Reshaping a helical minibinder against a DUF4325 domain

The surface this binder covers is built mostly from helices of the target, with a stretch of strand at one edge, and it mixes nonpolar side chains with charged ones. The target is a DUF4325 domain-containing protein from an Oxalobacteraceae bacterium, and the minibinder has 63 residues and two helices. All structures and outcomes here come from computation, and none has been tested by experiment.

Target sequence: MKPSLRTPNEIGIRFLGSRDRARELRHQVEKMLAESGEVTLDFSDIQVGQSFVDELVGVLLLVRGPGVLEQLIFKSCAPNVRAAIEFVVADRYDEYVRTRAH

Starting binder sequence: MSASEYFDILEILEEAIKEVEELAEESGGNGETKRILKEVLEILREMMKYFLNMWVKRVLDRA

Structure prediction before any mutation:
Amino acid sequence: MKPSLRTPNEIGIRFLGSRDRARELRHQVEKMLAESGEVTLDFSDIQVGQSFVDELVGVLLLVRGPGVLEQLIFKSCAPNVRAAIEFVVADRYDEYVRTRAH
Amino acid sequence: MSASEYFDILEILEEAIKEVEELAEESGGNGETKRILKEVLEILREMMKYFLNMWVKRVLDRA
């Protein structure tokens, strides 16, 4: 397993993730976004499930709004990770629009 | 088209959906008008799903 070596605006996702771990990483991403206009999420070292992606990316979308995705770079996504991100974003975007449209 | 351009379209669609929903509420008991506005909402939501898919693909592709 590679160590997470990165620039100040990049975070490595190195472990098979739980929702708890994703929450910790999401809080780190939120702090990095406050310090930088762009954050890179590097998925090169692990496989992740939809629940991890939802807690990391989906919840971030709900809290900060969907425009936050314009500040994220998704690096080294395997096909299953890409599909998970697509599903999670669609699901949470729909939730975001429905809760804000009223 | 860039990710940001697709996202701009999504914001426009969100605003349009909000406006049509408000019109449907104002139509109250007018069944024909409310039915037509609901059909417009269905179209707008389908457009939103399309542009959302395009937006996410462009976000992921720029890595």
């Amino acid at each position: 397993m590679k160590p997470s070596l990165r620039t100040p605006n990049e975070i490595g996702i190195r472990f098979l993730g739980s929702r708890d771990r994703a929450r910790e990483l999401r809080h780190q991403v939120e702090k990095m976004l406050a310090e930088s206009g762009e954050v890179t999420l590097d998925f090169s070292d692990i496989q992740v499930g939809q629940s991890f992606v939802d807690e990391l990316v989906g919840v971030l979308l709900l809290v900060r709004g969907p425009g936050v995705l314009e500040q994220l770079i998704f690096k080294s996504c395997a096909p299953n990770v890409r599909a998970a991100i697509e599903f999670v974003v669609a699901d949470r975007y729909d939730e975001y629009v429905r809760t804000r449209a009223h | 088209m860039s990710a940001s351009e697709y996202f701009d379209i999504l914001e426009i669609l969100e605003e349009a959906i909000k406006e049509v929903e408000e019109l449907a509420e104002e139509s109250g008991g007018n069944g024909e008008t409310k039915r037509i506005l609901k059909e417009v909402l269905e179209i707008l939501r389908e457009m939103m799903k399309y542009f959302l898919n395009m937006w996410v693909k462009r976000v992921l592709d720029r890595a």

At the start, the binder's second helix lays M48, L52, V56, V59 and L60 along a target surface running from V97 and Y93 to F74. Binder W55 and R62 flank target E70, while F7 and L10 reach in from the first helix. Throughout, residues numbered 63 or below are the binder's, and higher numbers are the target's. Each step applies one or more swaps to the incumbent, the best design so far.

The first step is L60Y/R62Y, at the end of the second helix. L60 nestles among target F74, R82, I85 and E86, while R62 forms a salt bridge with E70 and hydrogen bonds to the backbone of L69, E70 and L72. Put simply, the pair is predicted to make this binder stick much less tightly. The variant has no reliable placement on the target. Tyrosine is bulkier than leucine and lacks arginine's charge, so either swap could be responsible.

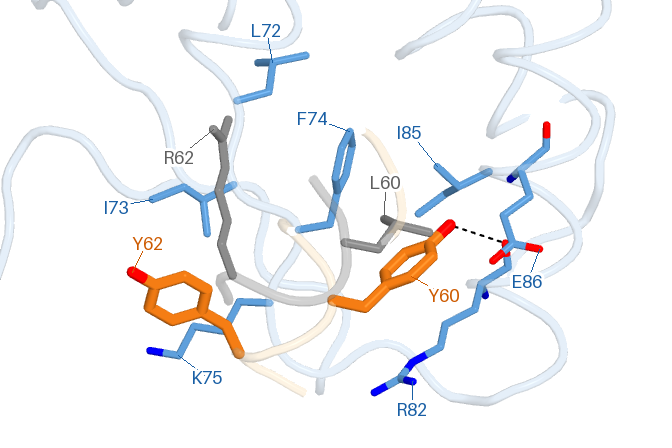
L60Y/R62Y beside target L72, I73, F74, R82, I85 and E86, with old side chains in gray, new ones in orange and target residues in blue. In every panel, a dashed line is a polar contact in that particular model; the text counts only contacts that most of the models share.

The next step is F7N/V56K/A63V. F7 covers target P66 and G67, V56 lies against E86 and V89, and the terminal A63 grazes the strand at I73 to K75. These swaps greatly weaken predicted affinity, and the binder's position becomes uncertain. Replacing two nonpolar contact residues with polar ones is a plausible cause, though the three effects cannot be separated.

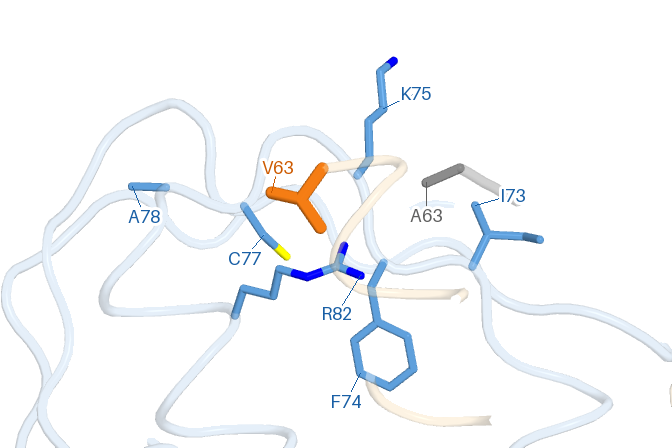
A63V, laid onto the earlier design's pose, near target I73, F74 and K75.

In K34R/L52I/A63G, the old residues are K34, with no lasting target contact, L52, resting on target A90 and Y93, and A63 at the edge. The modelled complex holds together more tightly than the starting one, and this variant becomes the incumbent with all three swaps. I52 keeps the same partners, R34 makes no stable contact, and G63 only brushes the strand. Elsewhere, binder W55 gains contact with Y93, A3 with E70 and K57 with E86. The helix may seat a little better, but no single swap can take the credit.

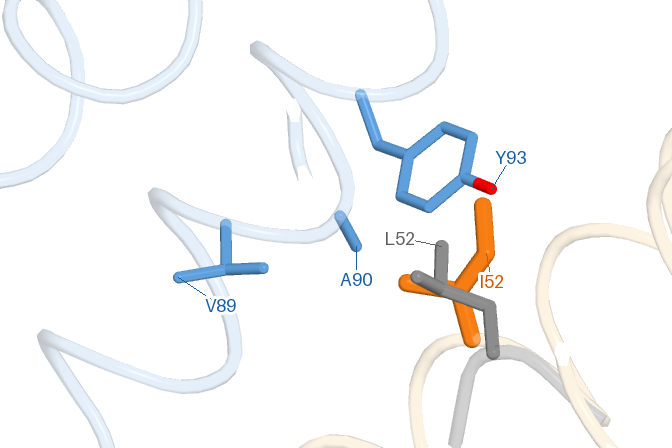
L52I beside target V89, A90 and Y93.

I17Y changes a first-helix residue that has no consistent contact with the target. The binder is predicted to stick about as well as before, so the incumbent stays. The tyrosine reaches target V97 and A101, and binder E14 gains a hydrogen bond to Y93, but F7 loses P66 and W55 loses Y93. Gains at one end of the site may be offset by losses at the other.

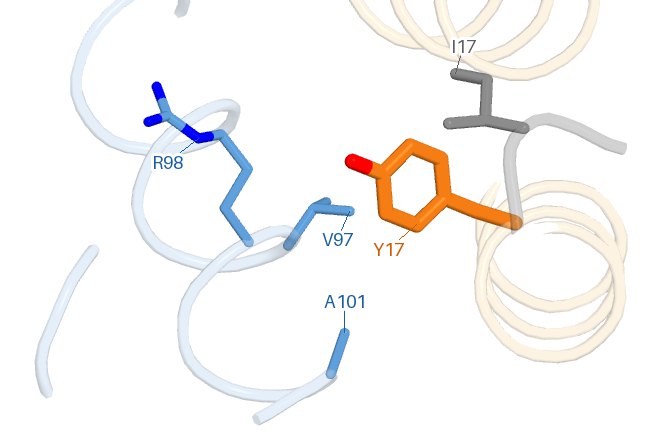
I17Y near target V97, R98 and A101.

L60F alters only the leucine held among target F74, R82, I85 and E86. Computed affinity falls sharply. The ring still meets F74, R82 and I85 and reaches C77, but it gives up E86. Binder K57 loses its packing against E86 too, and the salt bridge from D61 to R82 disappears. A rigid ring probably fits this recess poorly and displaces its neighbours, even though it is just as nonpolar in character.

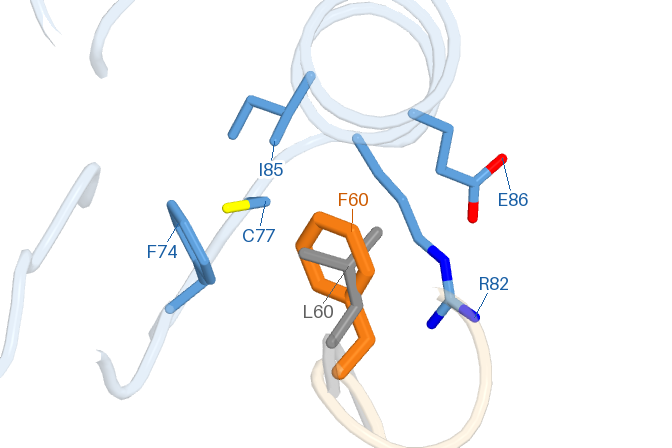
L60F among target F74, C77, R82, I85 and E86.

K57L/R62D replaces two positive residues. K57 lies against target E86, and R62 ties the binder to E70 and the nearby backbone. The variant is expected to bind far less tightly than the incumbent, and no dependable pose emerges. Aspartate would face E70 with a like charge and cannot donate arginine's hydrogen bonds. That makes R62D the stronger suspect, although K57L also removes a charge suited to its surroundings.

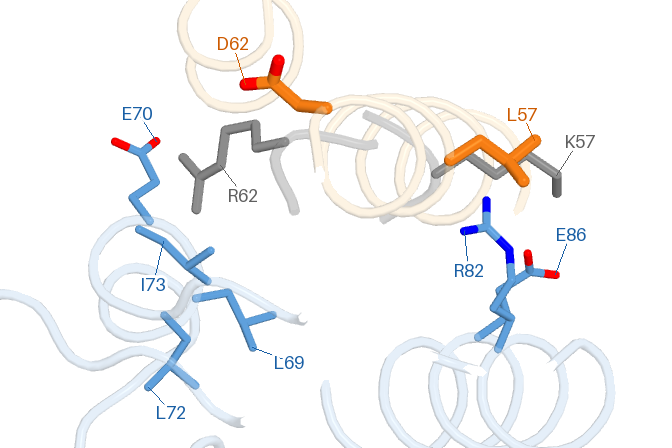
R62D and K57L with target L69, E70, L72, I73, R82 and E86.

L10R/R45K involves both helices. L10 leans on target Y93, and R45 sits close to the like charge of R98. Put simply, the prediction is a much looser grip. R10 touches P66 and Y93, while K45 has no regular partner. Binder E14 and M48 lose their packing against V97, and I52 loses A90. A long, charged side chain at position 10 may disturb the nonpolar packing around Y93, but this step alone cannot assign the blame.

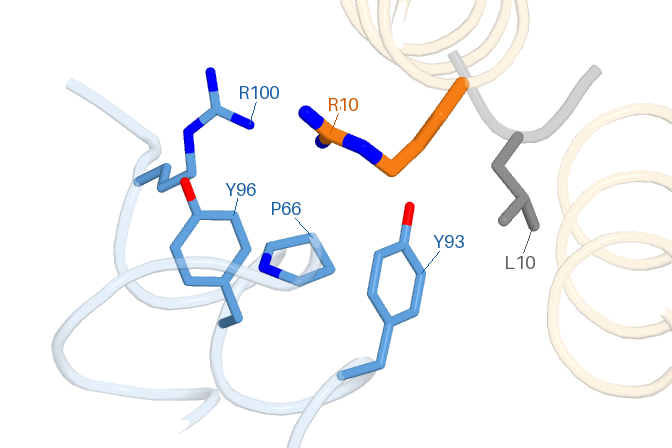
L10R near target P66, Y93, Y96 and R100.

D61N removes the charge from the aspartate that pairs with target R82. Predicted affinity stays essentially as it is, and the swap is not kept. Asparagine makes a hydrogen bond to R82, while binder V59 gains L69 and L60 loses E86. A neutral polar partner apparently serves here about as well as a salt bridge.

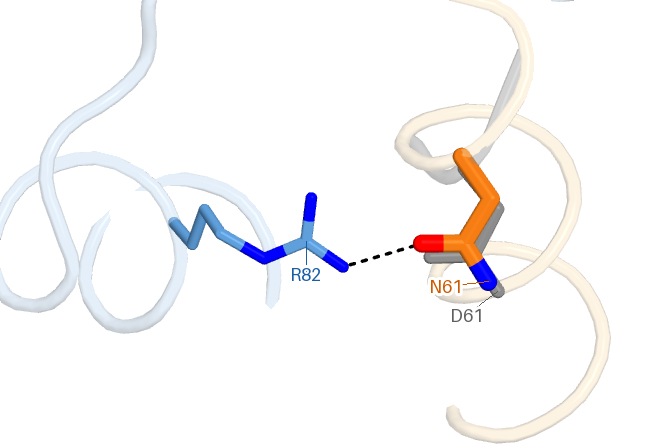
D61N beside target R82.

A3N/L60W changes the alanine touching target E70 and the leucine beside F74 and I85. The resulting complex is predicted to be far weaker than the incumbent's, with no trustworthy binding position. Tryptophan is larger still than the phenylalanine tried at position 60, so crowding is a likely explanation. A contribution from A3N remains possible.

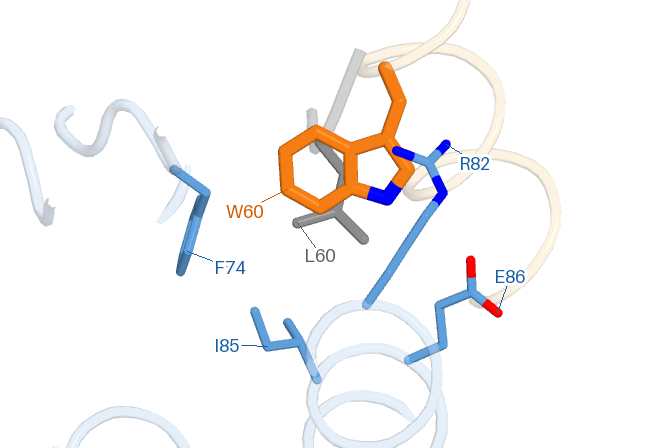
L60W, laid onto the earlier design's pose, among target F74, R82, I85 and E86.

R45K now appears alone, again replacing the arginine near target R98. It leaves computed affinity about where it was, and the incumbent stands. The lysine keeps the positive charge and finds no lasting contact. Since this swap is harmless by itself, the large loss with L10R/R45K most likely comes from the arginine at position 10.

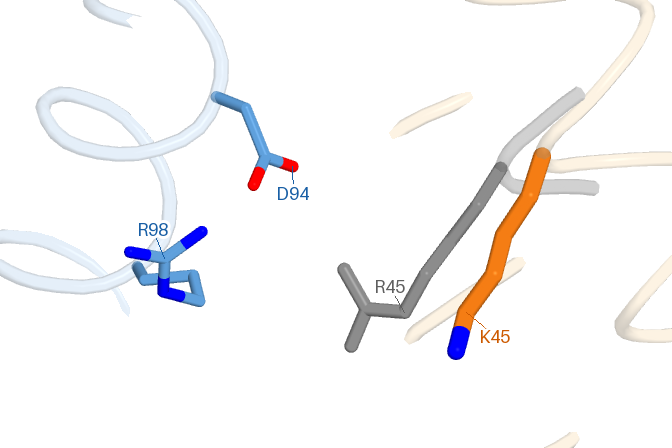
R45K near target D94 and R98.

E21D/I52L/D61Y combines three sites. E21 has no stable target contact, I52 lies on A90 and Y93, and D61 pairs with R82. This binder is predicted to stick far less tightly. D21 remains unengaged, L52 keeps only Y93, and Y61 lies against R82 and hydrogen bonds to E86. The whole binder shifts, with F7 moving to Y96 and V97, L10 leaving Y93 and W55 leaving P66. The starting design accommodates leucine at 52, so the bulky Y61 may drive the shift, but it is not tested alone.

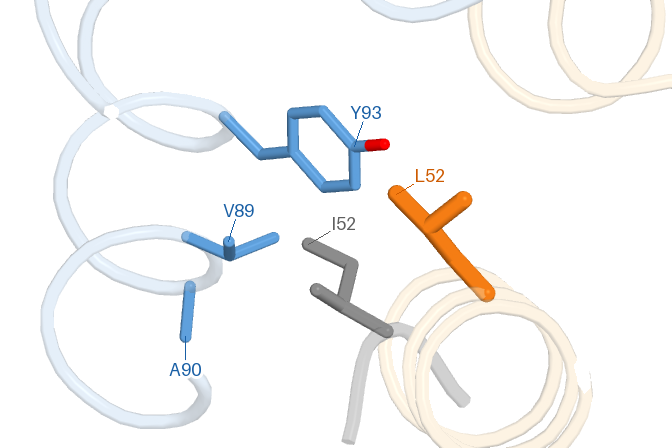
I52L beside target V89, A90 and Y93.

F7Y/K57Q/D61E is a set of fairly conservative swaps. F7 touches target P66, G67 and Y93, K57 touches E86, and D61 bridges to R82. Together they make little difference to predicted affinity, and none is carried forward. Y7 keeps the ring's contacts and adds a hydrogen bond to the backbone of G67, while Q57 and E61 only skim the target. Either the charged contacts at 57 and 61 matter little, or small gains and losses cancel.

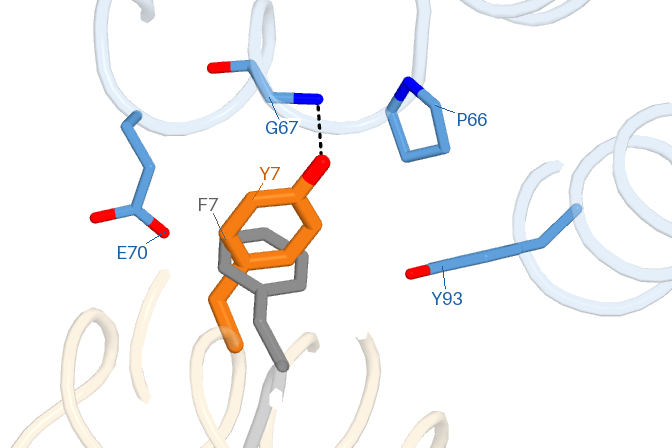
F7Y against target P66, G67, E70 and Y93.

E14R/L60V reverses one charge and shortens one side chain. E14 lies against target V97 and forms a salt bridge with R100, while L60 fills its usual recess. The modelled complex is less tight than the incumbent's. R14 merely grazes Y96, and V60 keeps R82 and I85 but no longer reaches F74 or E86. Both the lost charge pair and an underfilled recess could contribute.

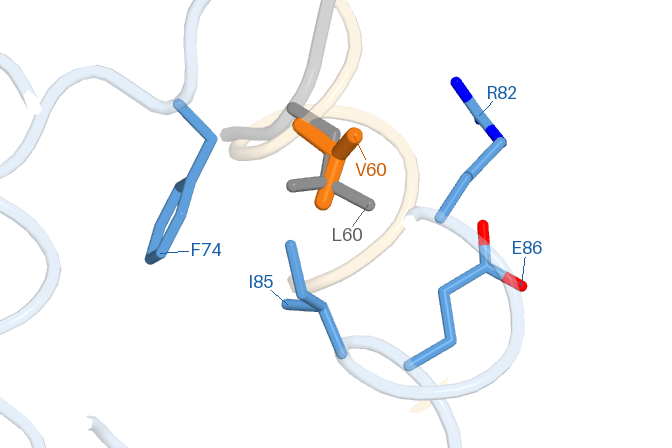
L60V among target F74, R82, I85 and E86.

E21Y replaces a first-helix glutamate that has no settled partner on the target. Put simply, it is predicted to make this binder stick more tightly, and the variant becomes the incumbent. The tyrosine lies against A101 and H102 at the target's C-terminus. Binder E14 gains packing and a hydrogen bond with Y93, while A3 loses E70 and K57 loses its packing against E86. The ring probably helps by extending the interface. Unlike Y17, it reaches H102, and it does so without costing the contacts of F7 and W55.

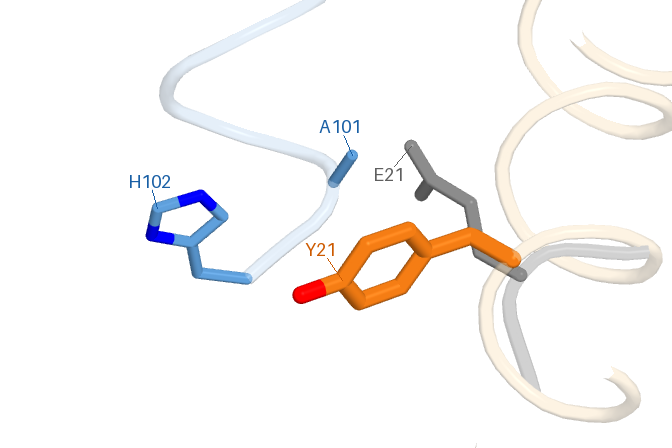
E21Y beside target A101 and H102, with the old binder laid onto the new pose.

F7N/W55K exchanges two aromatic residues for polar ones. F7 touches target P66, G67, E70 and Y93, while W55 spans P66, L69, V89 and Y93 and hydrogen bonds to E70. The pair greatly lowers predicted affinity. N7 makes only glancing contact with E70, and K55 forms a salt bridge with it. That charge pair seems a poor substitute for the broad surface the rings cover, though their separate shares are unknown.

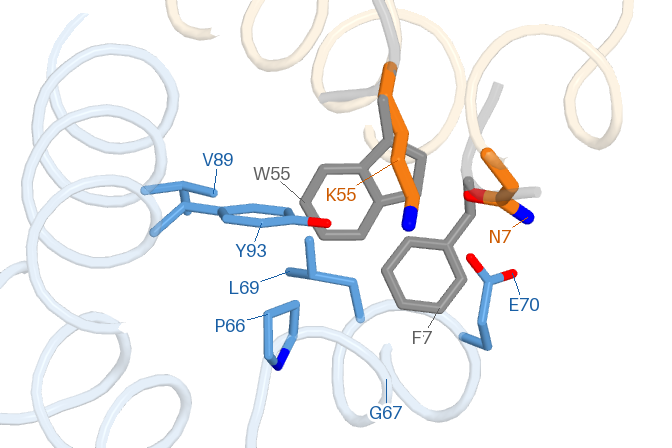
W55K and F7N with target P66, G67, L69, E70, V89 and Y93.

Y21Q replaces the tyrosine lying on target A101 and H102. The variant is expected to bind less tightly than the incumbent. Glutamine makes no sustained contact, and binder F7 and E14 both lose Y93. Because glutamine is also uncharged, the benefit of E21Y probably comes from the ring and not merely from removing a negative charge.

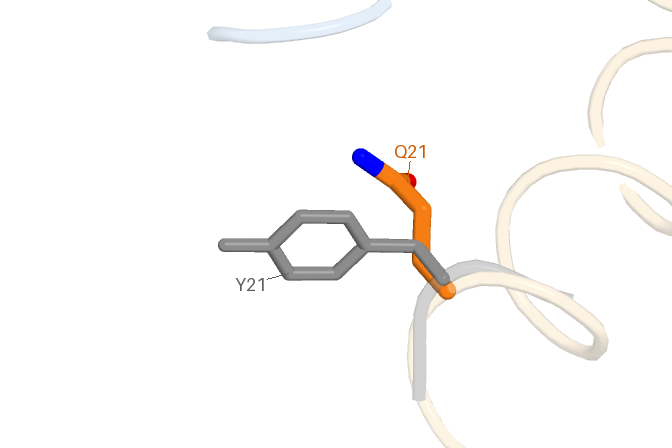
Y21Q, with the old binder laid onto the new pose and no target residue close enough to be drawn.

R45M/M48L changes neighbouring turns of the second helix. R45 is near the like charge of target R98, and M48 touches Y93 and V97. The binder is predicted to stick more tightly, and both swaps enter the incumbent. M45 lies against R98, while L48 keeps V97 but not Y93. Methionine can meet the hydrocarbon part of an arginine without repelling it, which would also explain why the still-positive R45K brings no gain. The part played by M48L is not isolated.

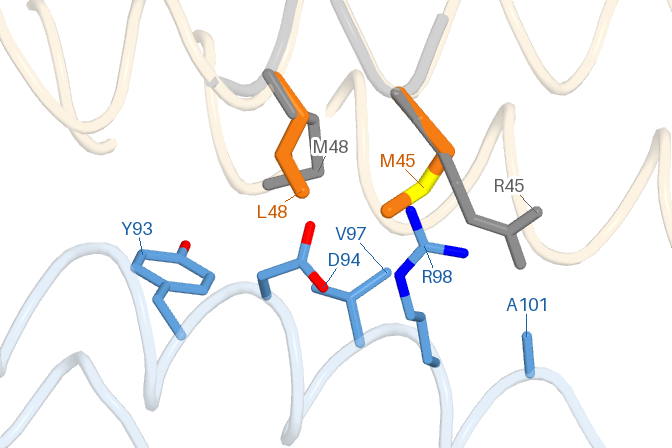
R45M/M48L near target Y93, D94, V97, R98 and A101.

L10I exchanges the leucine on target Y93 for its isomer. The swap weakens computed affinity and is dropped. Isoleucine still touches Y93, so the contacts do not explain the loss. Its branch close to the backbone may suit this helical position less well.

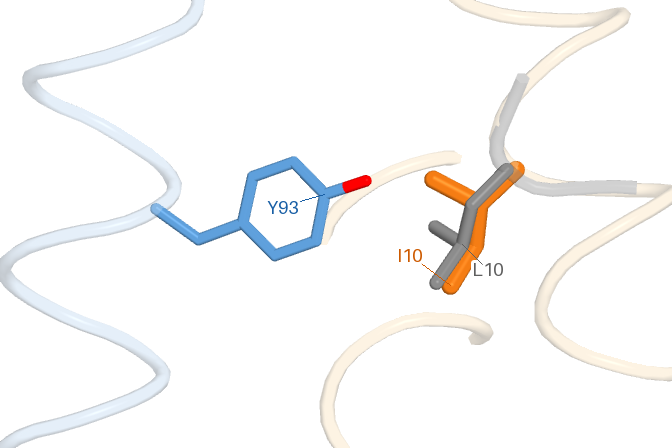
L10I beside target Y93.

F7Y, this time alone, adds a hydroxyl to the ring that touches target P66, G67, E70 and Y93. The complex is predicted to be about as tight as the incumbent's, and phenylalanine stays. Tyrosine keeps those contacts and again hydrogen bonds to the backbone of G67. The new bond may do little more than replace one made with water.

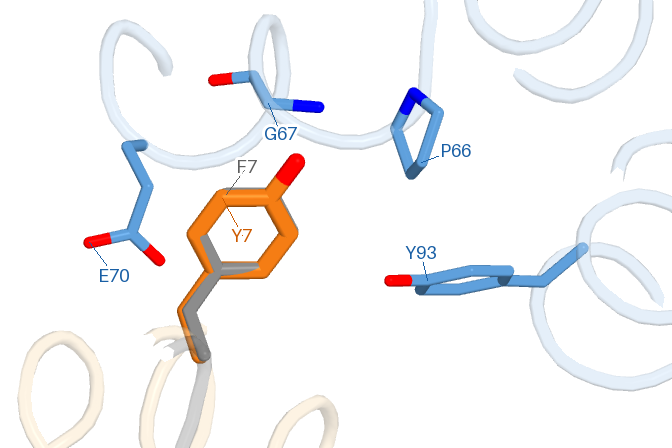
F7Y with target P66, G67, E70 and Y93.

The best design overall is the R45M/M48L variant, which carries E21Y/K34R/R45M/M48L/L52I/A63G relative to the start. It is predicted to bind far better than the starting design, and its interface is modelled with confidence.

Final binder sequence: MSASEYFDILEILEEAIKEVYELAEESGGNGETRRILKEVLEILMEMLKYFINMWVKRVLDRG

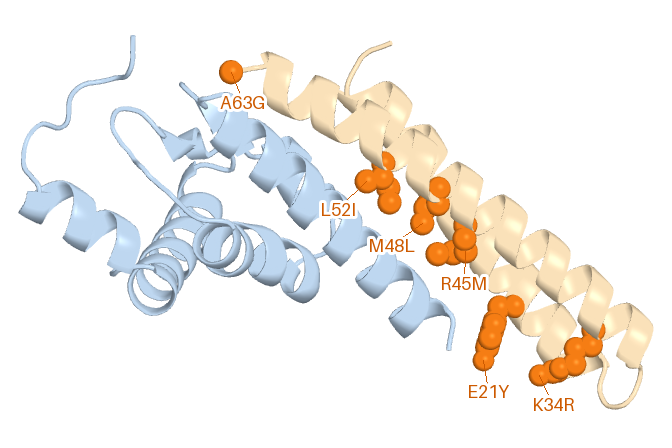
The whole final complex, with the target in pale blue, the binder in pale orange and the side chains that differ from the start as orange spheres.

For this target, the predictions favor a continuous nonpolar face with well-placed polar groups at its edges. Binder F7 and W55 cover the region between target P66 and Y93, with tyrosine equally acceptable at 7 and W55 also hydrogen bonding to E70. L10, L48, I52, V56 and V59 supply aliphatic packing from V97 to F74. Leucine is the preferred shape among those tried at 10, and at 60, where it fits among F74, R82 and I85.

Toward the target's C-terminus, the predictions favor tyrosine at binder position 21 against A101 and H102, and methionine at 45 against R98, paired with leucine at 48. R62 is worth keeping for its bonds to E70 and the target backbone, as is E14 beside Y93, although neither is changed alone. Position 61 accepts a small polar residue, charged or not. The changes to avoid, on these predictions, are rings at 60, a positive charge at 10, and combinations that strip away the aromatic residues at 7 and 55 or the arginine at 62.